Researcher: The target is a MerR family transcriptional regulator: MKQENYISIKTFCECYGIGESFVYSMYEYEILQIAYEQDEGKLHVEDLPLLEKMVRLHKELDINPEGIQAIHHLLGQVESLQEEVASLKKKLDTLK

The starting binder is an antibody Fv, numbered sequentially along each chain: VH: QVQLQQSGPRLVRPSQTLSLTCAISGDSVSKPLVAWSWIRQSPSRGLEWLGRTYYLPEWMNYYAVSVKSRITVNPDTSRNQFTLQLNSVTPEDTALYYCARSLRERNRRRTFEYWGQGTLVTVSS VL: QSALTQPASVSGSPGQSITISCTGTSSLLVNPDSVSWYQQHPDKAPKVLLYDVSKRPSGVSSRFSGSKSGNTASLTISGLQAEDQADYHCSSLLIGQGIVFGGGTKLTVL

Here is the predicted structure of the unmutated complex.
Amino acid sequence: MKQENYISIKTFCECYGIGESFVYSMYEYEILQIAYEQDEGKLHVEDLPLLEKMVRLHKELDINPEGIQAIHHLLGQVESLQEEVASLKKKLDTLK
Amino acid sequence: QVQLQQSGPRLVRPSQTLSLTCAISGDSVSKPLVAWSWIRQSPSRGLEWLGRTYYLPEWMNYYAVSVKSRITVNPDTSRNQFTLQLNSVTPEDTALYYCARSLRERNRRRTFEYWGQGTLVTVSS
Amino acid sequence: QSALTQPASVSGSPGQSITISCTGTSSLLVNPDSVSWYQQHPDKAPKVLLYDVSKRPSGVSSRFSGSKSGNTASLTISGLQAEDQADYHCSSLLIGQGIVFGGGTKLTVL
Repeated sequence: MKQENYISIKTFCECYGIGESFVYSMYEYEILQIAYEQDEGKLHVEDLPLLEKMVRLHKELDINPEGIQAIHHLLGQVESLQEEVASLKKKLDTLK
Repeated sequence: QVQLQQSGPRLVRPSQTLSLTCAISGDSVSKPLVAWSWIRQSPSRGLEWLGRTYYLPEWMNYYAVSVKSRITVNPDTSRNQFTLQLNSVTPEDTALYYCARSLRERNRRRTFEYWGQGTLVTVSS
Repeated sequence: QSALTQPASVSGSPGQSITISCTGTSSLLVNPDSVSWYQQHPDKAPKVLLYDVSKRPSGVSSRFSGSKSGNTASLTISGLQAEDQADYHCSSLLIGQGIVFGGGTKLTVL
């Protein structure tokens, strides 16, 4: 993958004041992916908005990593329902 | 060719510690993003994942809730192996124990591609 | 009760297709996108057949296929052969708990 699209886990954690173990938990729960390059774990910059949200849930609402995993799963279900609603609206429009 | 060779005692007395070793050939225990797990199988409970370790510039350990107070999984990079310690065993810990390595693909640590030969451990007096 | 339910046994004749189900007991706690399937012959370690519902590792026959619907994953074996007689296990991620296995299904080839 292109190197300029990555940030080290250490740098992210320093910037957001969070332990690296939190990021590893998000990886363990398959919320994000980690690339391993140059003897270092790295995050794709496209995943940063999601990871920033997870950090806020943890730090501001005191939600543990297991709860964040459940929230992530539920958000996926909501997205699926929203897609189904959009599809049904499209189908309804074709009946006009 | 990744191969996992298990060793350890087959009989353990109640209240003692069950210790098993899984020697790795054709791969490195410190290979990043690859998980090394212990799984057991019994007639009454079927297959049970017990825990794993993996390297992600530091060692990460995750254990099943049912055993987390009693289990340790340790890597040994100098011998290229990993071990299971299960403390305070009871006859309910009698099972066929397997070590396993995860799939090589990312985000697949919950899927076990290579398995050891199995070690039947009996816990009785 | 296991978090994943499989039928205890299934049977089929050579050349037929059979399907083995794996159903989560709670849609909130079981991630159906993470289902794996294993084949286990007597006195042997399990062998992975499928991961992420339908993906086959290198070296696994295309006779093994997988699908999901709602909270149920399915393993389908087409062109059933005598050597397919074995135990079959599903596994998945149980949110907050780690990896869990179904109770297993014994396949008999008639």

Where do they meet?

Modeller: Heavy-chain CDR-H1 and CDR-H2 cover a patch formed by target Y24, Y27, I34 and Y36. Heavy-chain arginines pair with target E28 and E30, while the light chain meets the helix bearing target Q69 and H73. All structures and outcomes here are computed predictions, plausible but unmeasured.

Researcher: Suppose someone swaps in heavy-chain L56->Y and P57->Y. Is that an upgrade?

Modeller: No, a predicted downgrade. Heavy-chain L56 nestles against target Y24, Y27 and I34, with heavy-chain P57 at the patch's edge. The tyrosines may crowd this spot, but the mutant has no reliable pose to confirm it.

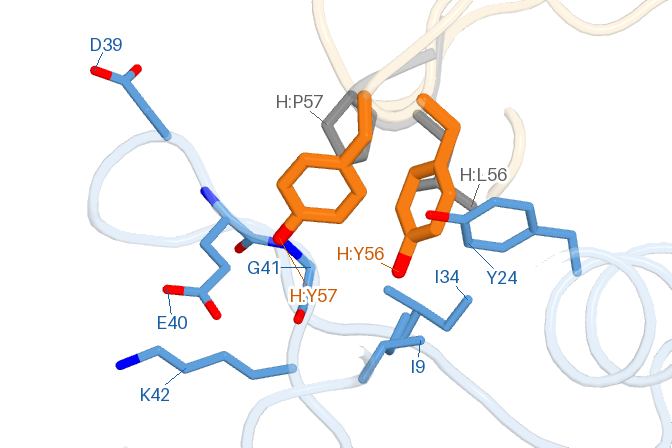
Heavy-chain L56->Y and P57->Y overlaid on the earlier pose near target Y24 and I34, with old side chains gray, new ones orange and target residues blue. Throughout, dashed lines are the polar contacts of just the one model drawn; the description keeps to bonds found in a majority of the models.

Researcher: Tell me whether heavy-chain M60->W and N107->Y with light-chain I95->Y affect binding.

Modeller: They seem to: predicted binding weakens. The original residues rest against target Y24, Q33 and the Q69 helix, respectively. Each replacement is bulkier, but the mutant cannot be placed confidently, so none can be singled out.

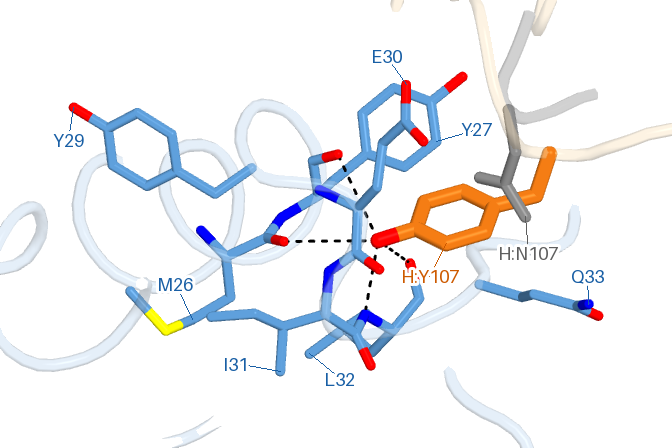
Heavy-chain N107->Y near target E30, L32 and Q33.

Researcher: Suppose heavy-chain Y54->I is present. Is this a poorer binder?

Modeller: No, it is predicted to be about as good. Isoleucine gives up the hydrogen bond to target E28 and most of the packing against target Y27. The contacts don't explain why that costs so little. The start remains the running best.

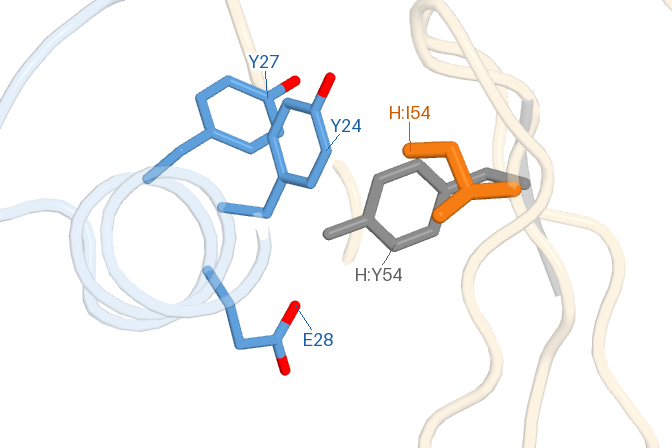
Heavy-chain Y54->I beside target Y27 and E28.

Researcher: Would switching to the mutant with heavy-chain R109->T and light-chain L28->V improve our hit?

Modeller: No, it's modelled as a lateral change, and is not kept. Threonine loses arginine's hydrogen bonds to target Y27 and salt bridge with target E28, while valine loses leucine's contact with target L74. No new contact accounts for this tolerance.

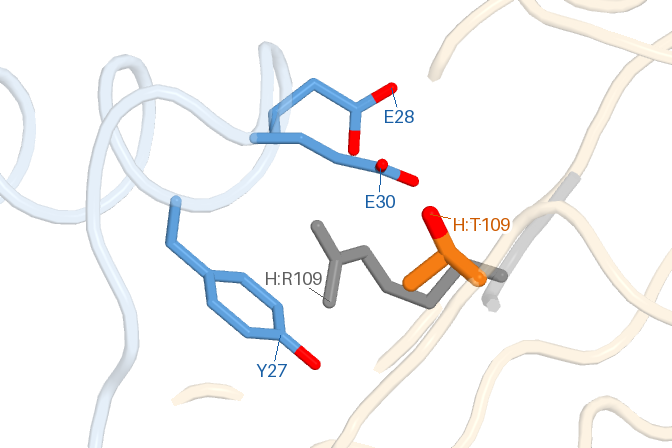
Heavy-chain R109->T near target Y27, E28 and E30.

Researcher: Would light-chain L28->I and L93->Q be an upgrade?

Modeller: Yes, a predicted upgrade, and the new running best. Isoleucine leaves target L74 and only brushes target H73, and glutamine is as peripheral as the leucine it replaces. The benefit may be indirect: heavy-chain Y55 now meets target Y36, and light-chain N31 meets target H73.

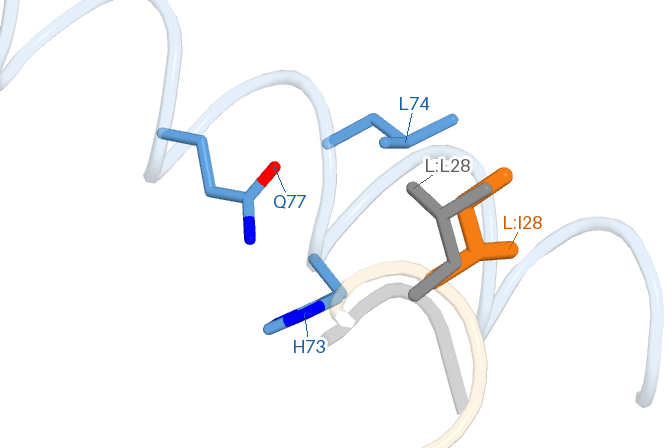
Light-chain L28->I near target H73, L74 and Q77.

Researcher: Do heavy-chain P57->M and R104->D affect binding?

Modeller: They seem to: computed binding improves, and both carry forward. Proline lies against target Y24 and Y36 in the preceding design, whereas methionine reaches target Y24 and E40. Heavy-chain position 104 has no lasting contact with either charge. Heavy-chain Y54 and Y62 also gain packing, against target E28 and Y29 respectively, but the credit cannot be divided between the substitutions.

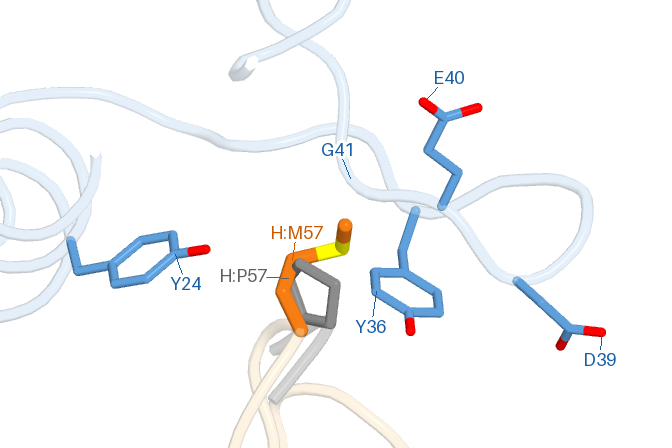
Heavy-chain P57->M among target Y24, Y36 and E40.

Researcher: With heavy-chain L33->G and M60->F, does the binder become poorer?

Modeller: Yes, poorer in the prediction. Glycine removes the side chain resting on target Y27 and Y36, while phenylalanine keeps methionine's contact with target Y24. Lost hydrophobic cover or a looser loop could be responsible.

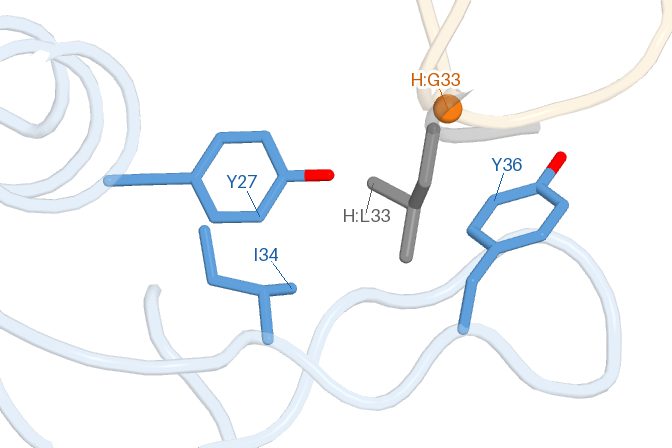
Heavy-chain L33->G near target Y27 and Y36.

Researcher: Would pairing heavy-chain L33->G with light-chain Q93->Y improve on the running best?

Modeller: No, a predicted setback. Tyrosine settles against target Q69, which glutamine only grazes, but glycine again forfeits packing with target Y27 and Y36. That makes glycine the common suspect, though it is not isolated.

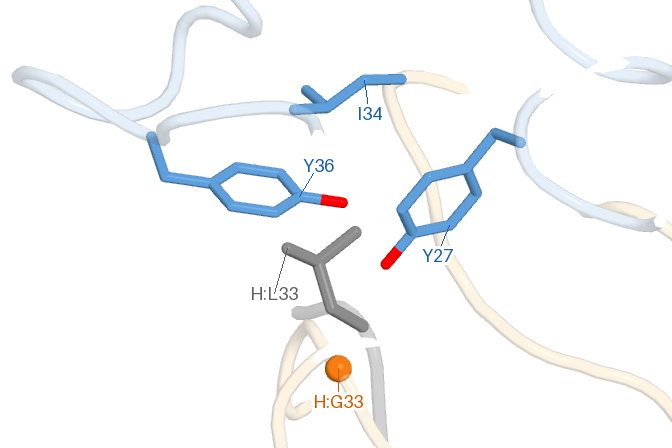
Heavy-chain L33->G beside target Y27, I34 and Y36.

Researcher: Suppose someone swaps in heavy-chain M57->P and M60->F with light-chain Q93->Y. An upgrade?

Modeller: No, a large predicted downgrade. Proline trades target Y24 and E40 for Y36. Phenylalanine holds target Y24 and tyrosine meets target Q69, but heavy-chain E58 and Y62 slip off target Y24 and Y29, respectively. Proline's rigid backbone may reposition the loop.

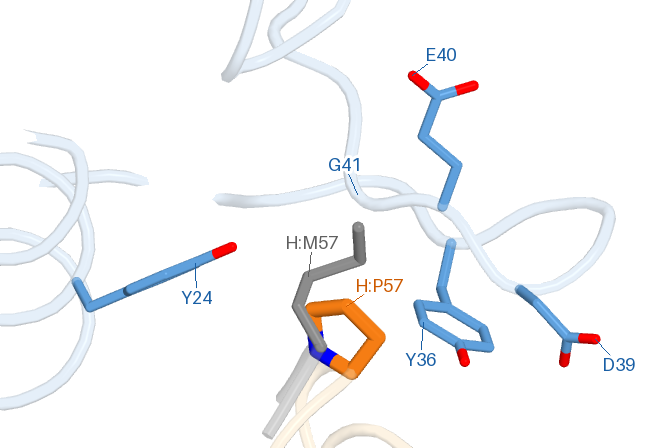
Heavy-chain M57->P near target Y24, Y36 and E40.

Researcher: Tell me whether heavy-chain M57->P with E58->S affects binding.

Modeller: It seems to: modelled binding weakens. Proline makes the same trade, and the short serine loses glutamate's packing against target Y24. Both withdraw from that ring, which suggests it is worth covering.

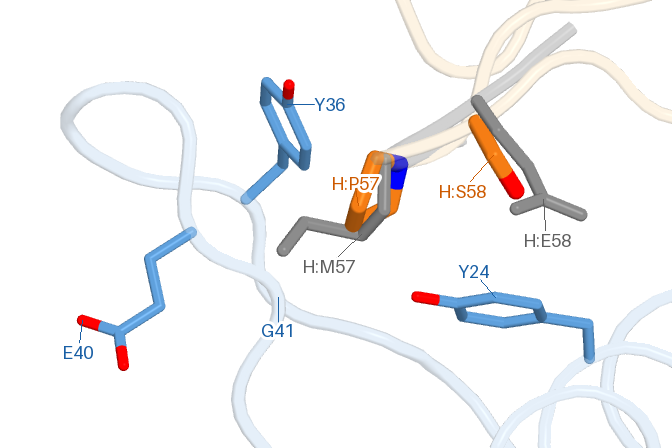
Heavy-chain M57->P and E58->S near target Y24 and Y36.

Researcher: Suppose heavy-chain M57->N and M60->F are present with light-chain Q93->L. A poorer binder?

Modeller: No, a better one by prediction, and the new running best. Asparagine replaces methionine's packing with hydrogen bonds to target Y24 and the backbone of target G41, a job suited to a short amide. Phenylalanine stays on target Y24, and the restored light-chain leucine meets target E30. Phenylalanine also appears in losing mutants, so the hydrogen bonds are a likelier explanation, though unproven.

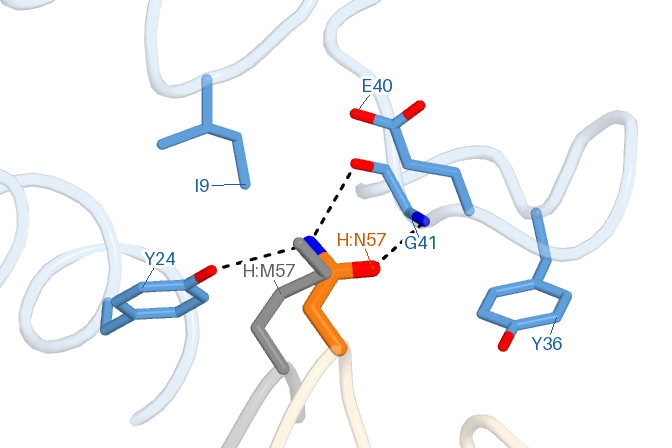
Heavy-chain M57->N beside target Y24 and G41.

Researcher: Would swapping the running best for the heavy-chain R106->N mutant improve our hit?

Modeller: Yes, a predicted improvement, which carries forward. Arginine has no stable partner, whereas asparagine lies against target Q33 and hydrogen-bonds to the backbone of target I34. Heavy-chain N107 shifts from target Q33 to E30, bonding to its backbone, although heavy-chain L33 loses packing. This substitution stands alone, so it earns the credit, probably because a compact amide fits against exposed backbone.

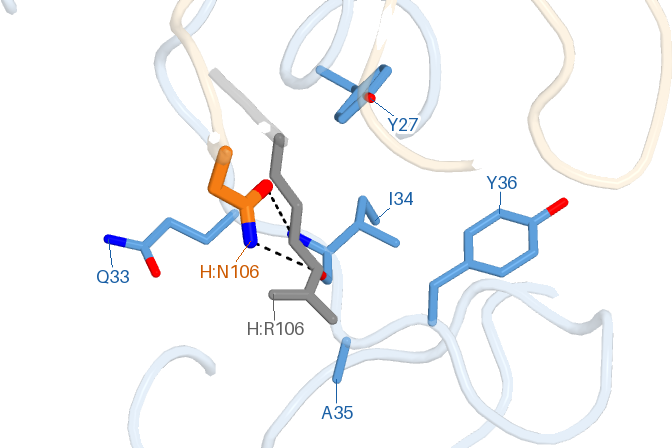
Heavy-chain R106->N beside target Q33 and I34.

Researcher: Would heavy-chain Y55->W, L56->Q and E58->K be an upgrade?

Modeller: No, a steep predicted downgrade, with no dependable pose. In the running best, heavy-chain Y55 skims target Y36, and heavy-chain E58 sits near the like-charged target E20. Lysine might relieve that repulsion, but glutamine puts a polar group where leucine fits among target Y24, Y27, I34 and Y36. That is a plausible cause, though any of the substitutions could contribute.

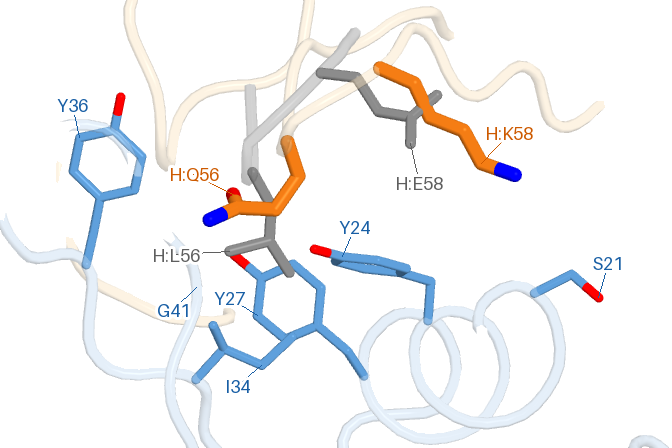
Heavy-chain L56->Q and E58->K near target Y24, Y27 and I34.

Researcher: Do heavy-chain P32->V, R108->H and R109->W affect binding?

Modeller: They seem to: predicted binding weakens sharply. Valine keeps proline's contact with target Y36, and position 108 stays marginal. Tryptophan lies across target Y27, E28 and E30 but loses the hydrogen bonds to Y27 and E30, and neighbouring heavy-chain N107 and R110 lose theirs to target E30. Since an earlier mutant tolerates threonine at 109, bulk disturbing the loop may matter more than losing arginine.

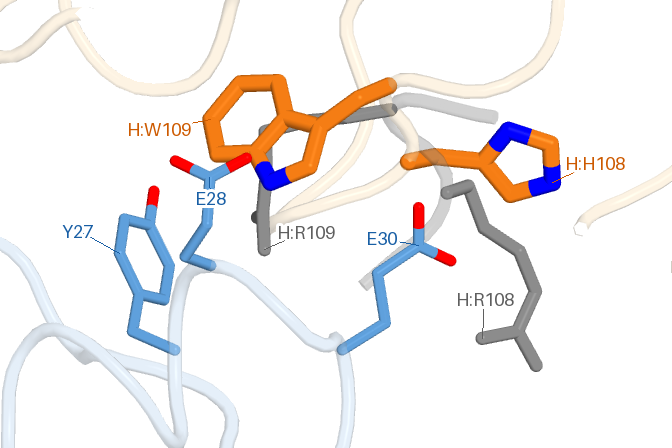
Heavy-chain R109->W and R108->H near target Y27, E28 and E30.

Researcher: Suppose heavy-chain N57->Y and R108->H are present. Is the binder poorer?

Modeller: Yes, it is predicted to be far poorer. Tyrosine leans on target Y24 but lacks asparagine's hydrogen bonds to target Y24 and G41. Histidine loses arginine's faint contact with target E30, and heavy-chain N107 loses its bond to the backbone of target L32. Either substitution could be responsible.

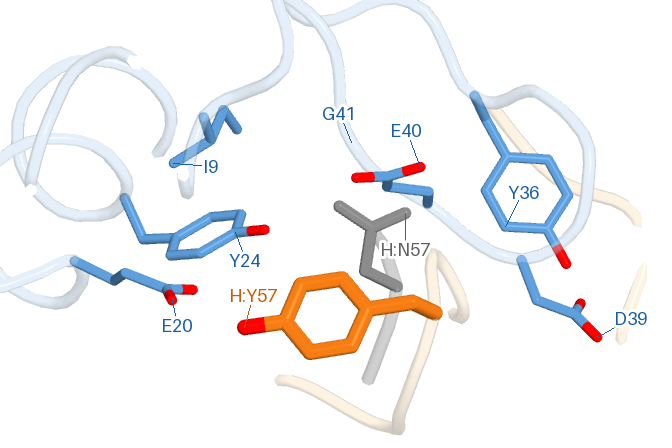
Heavy-chain N57->Y near target Y24 and G41.

Researcher: Which design is best overall?

Modeller: The one carrying heavy-chain P57->N, M60->F, R104->D and R106->N with light-chain L28->I; light-chain position 93 is back to leucine. It has a confidently modelled interface and is predicted to bind far better than the start: VH: QVQLQQSGPRLVRPSQTLSLTCAISGDSVSKPLVAWSWIRQSPSRGLEWLGRTYYLNEWFNYYAVSVKSRITVNPDTSRNQFTLQLNSVTPEDTALYYCARSLDENNRRRTFEYWGQGTLVTVSS VL: QSALTQPASVSGSPGQSITISCTGTSSILVNPDSVSWYQQHPDKAPKVLLYDVSKRPSGVSSRFSGSKSGNTASLTISGLQAEDQADYHCSSLLIGQGIVFGGGTKLTVL

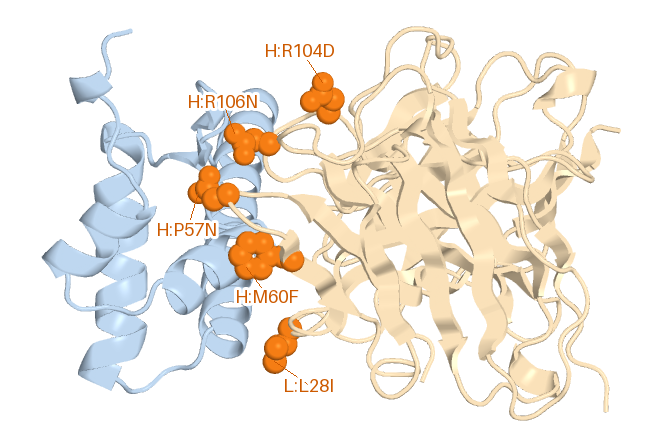
The final complex, with the target pale blue, the binder pale orange and side chains that differ from the start as orange spheres.

Researcher: What does this target want from a binder?

Modeller: The predictions favor short amides that reach target backbone, most clearly heavy-chain N106 at target I34, and probably heavy-chain N57 at target G41. They favor hydrophobic cover on the target's tyrosine patch, with leucine at heavy-chain 56 and phenylalanine or methionine at 60. Heavy-chain R52 and R110 supply positive partners for target E28 and E30, heavy-chain N107 bonds to the target loop's backbone, and light-chain N31 and I95 hold the helix around target H73.

Heavy-chain 54 and 109 appear to tolerate smaller residues, at least in the starting design. The predictions discourage heavy-chain glycine at 33, glutamine or tyrosine at 56, proline or tyrosine at 57, histidine at 108 and tryptophan at 109, though each of those warnings comes from mutants with several substitutions.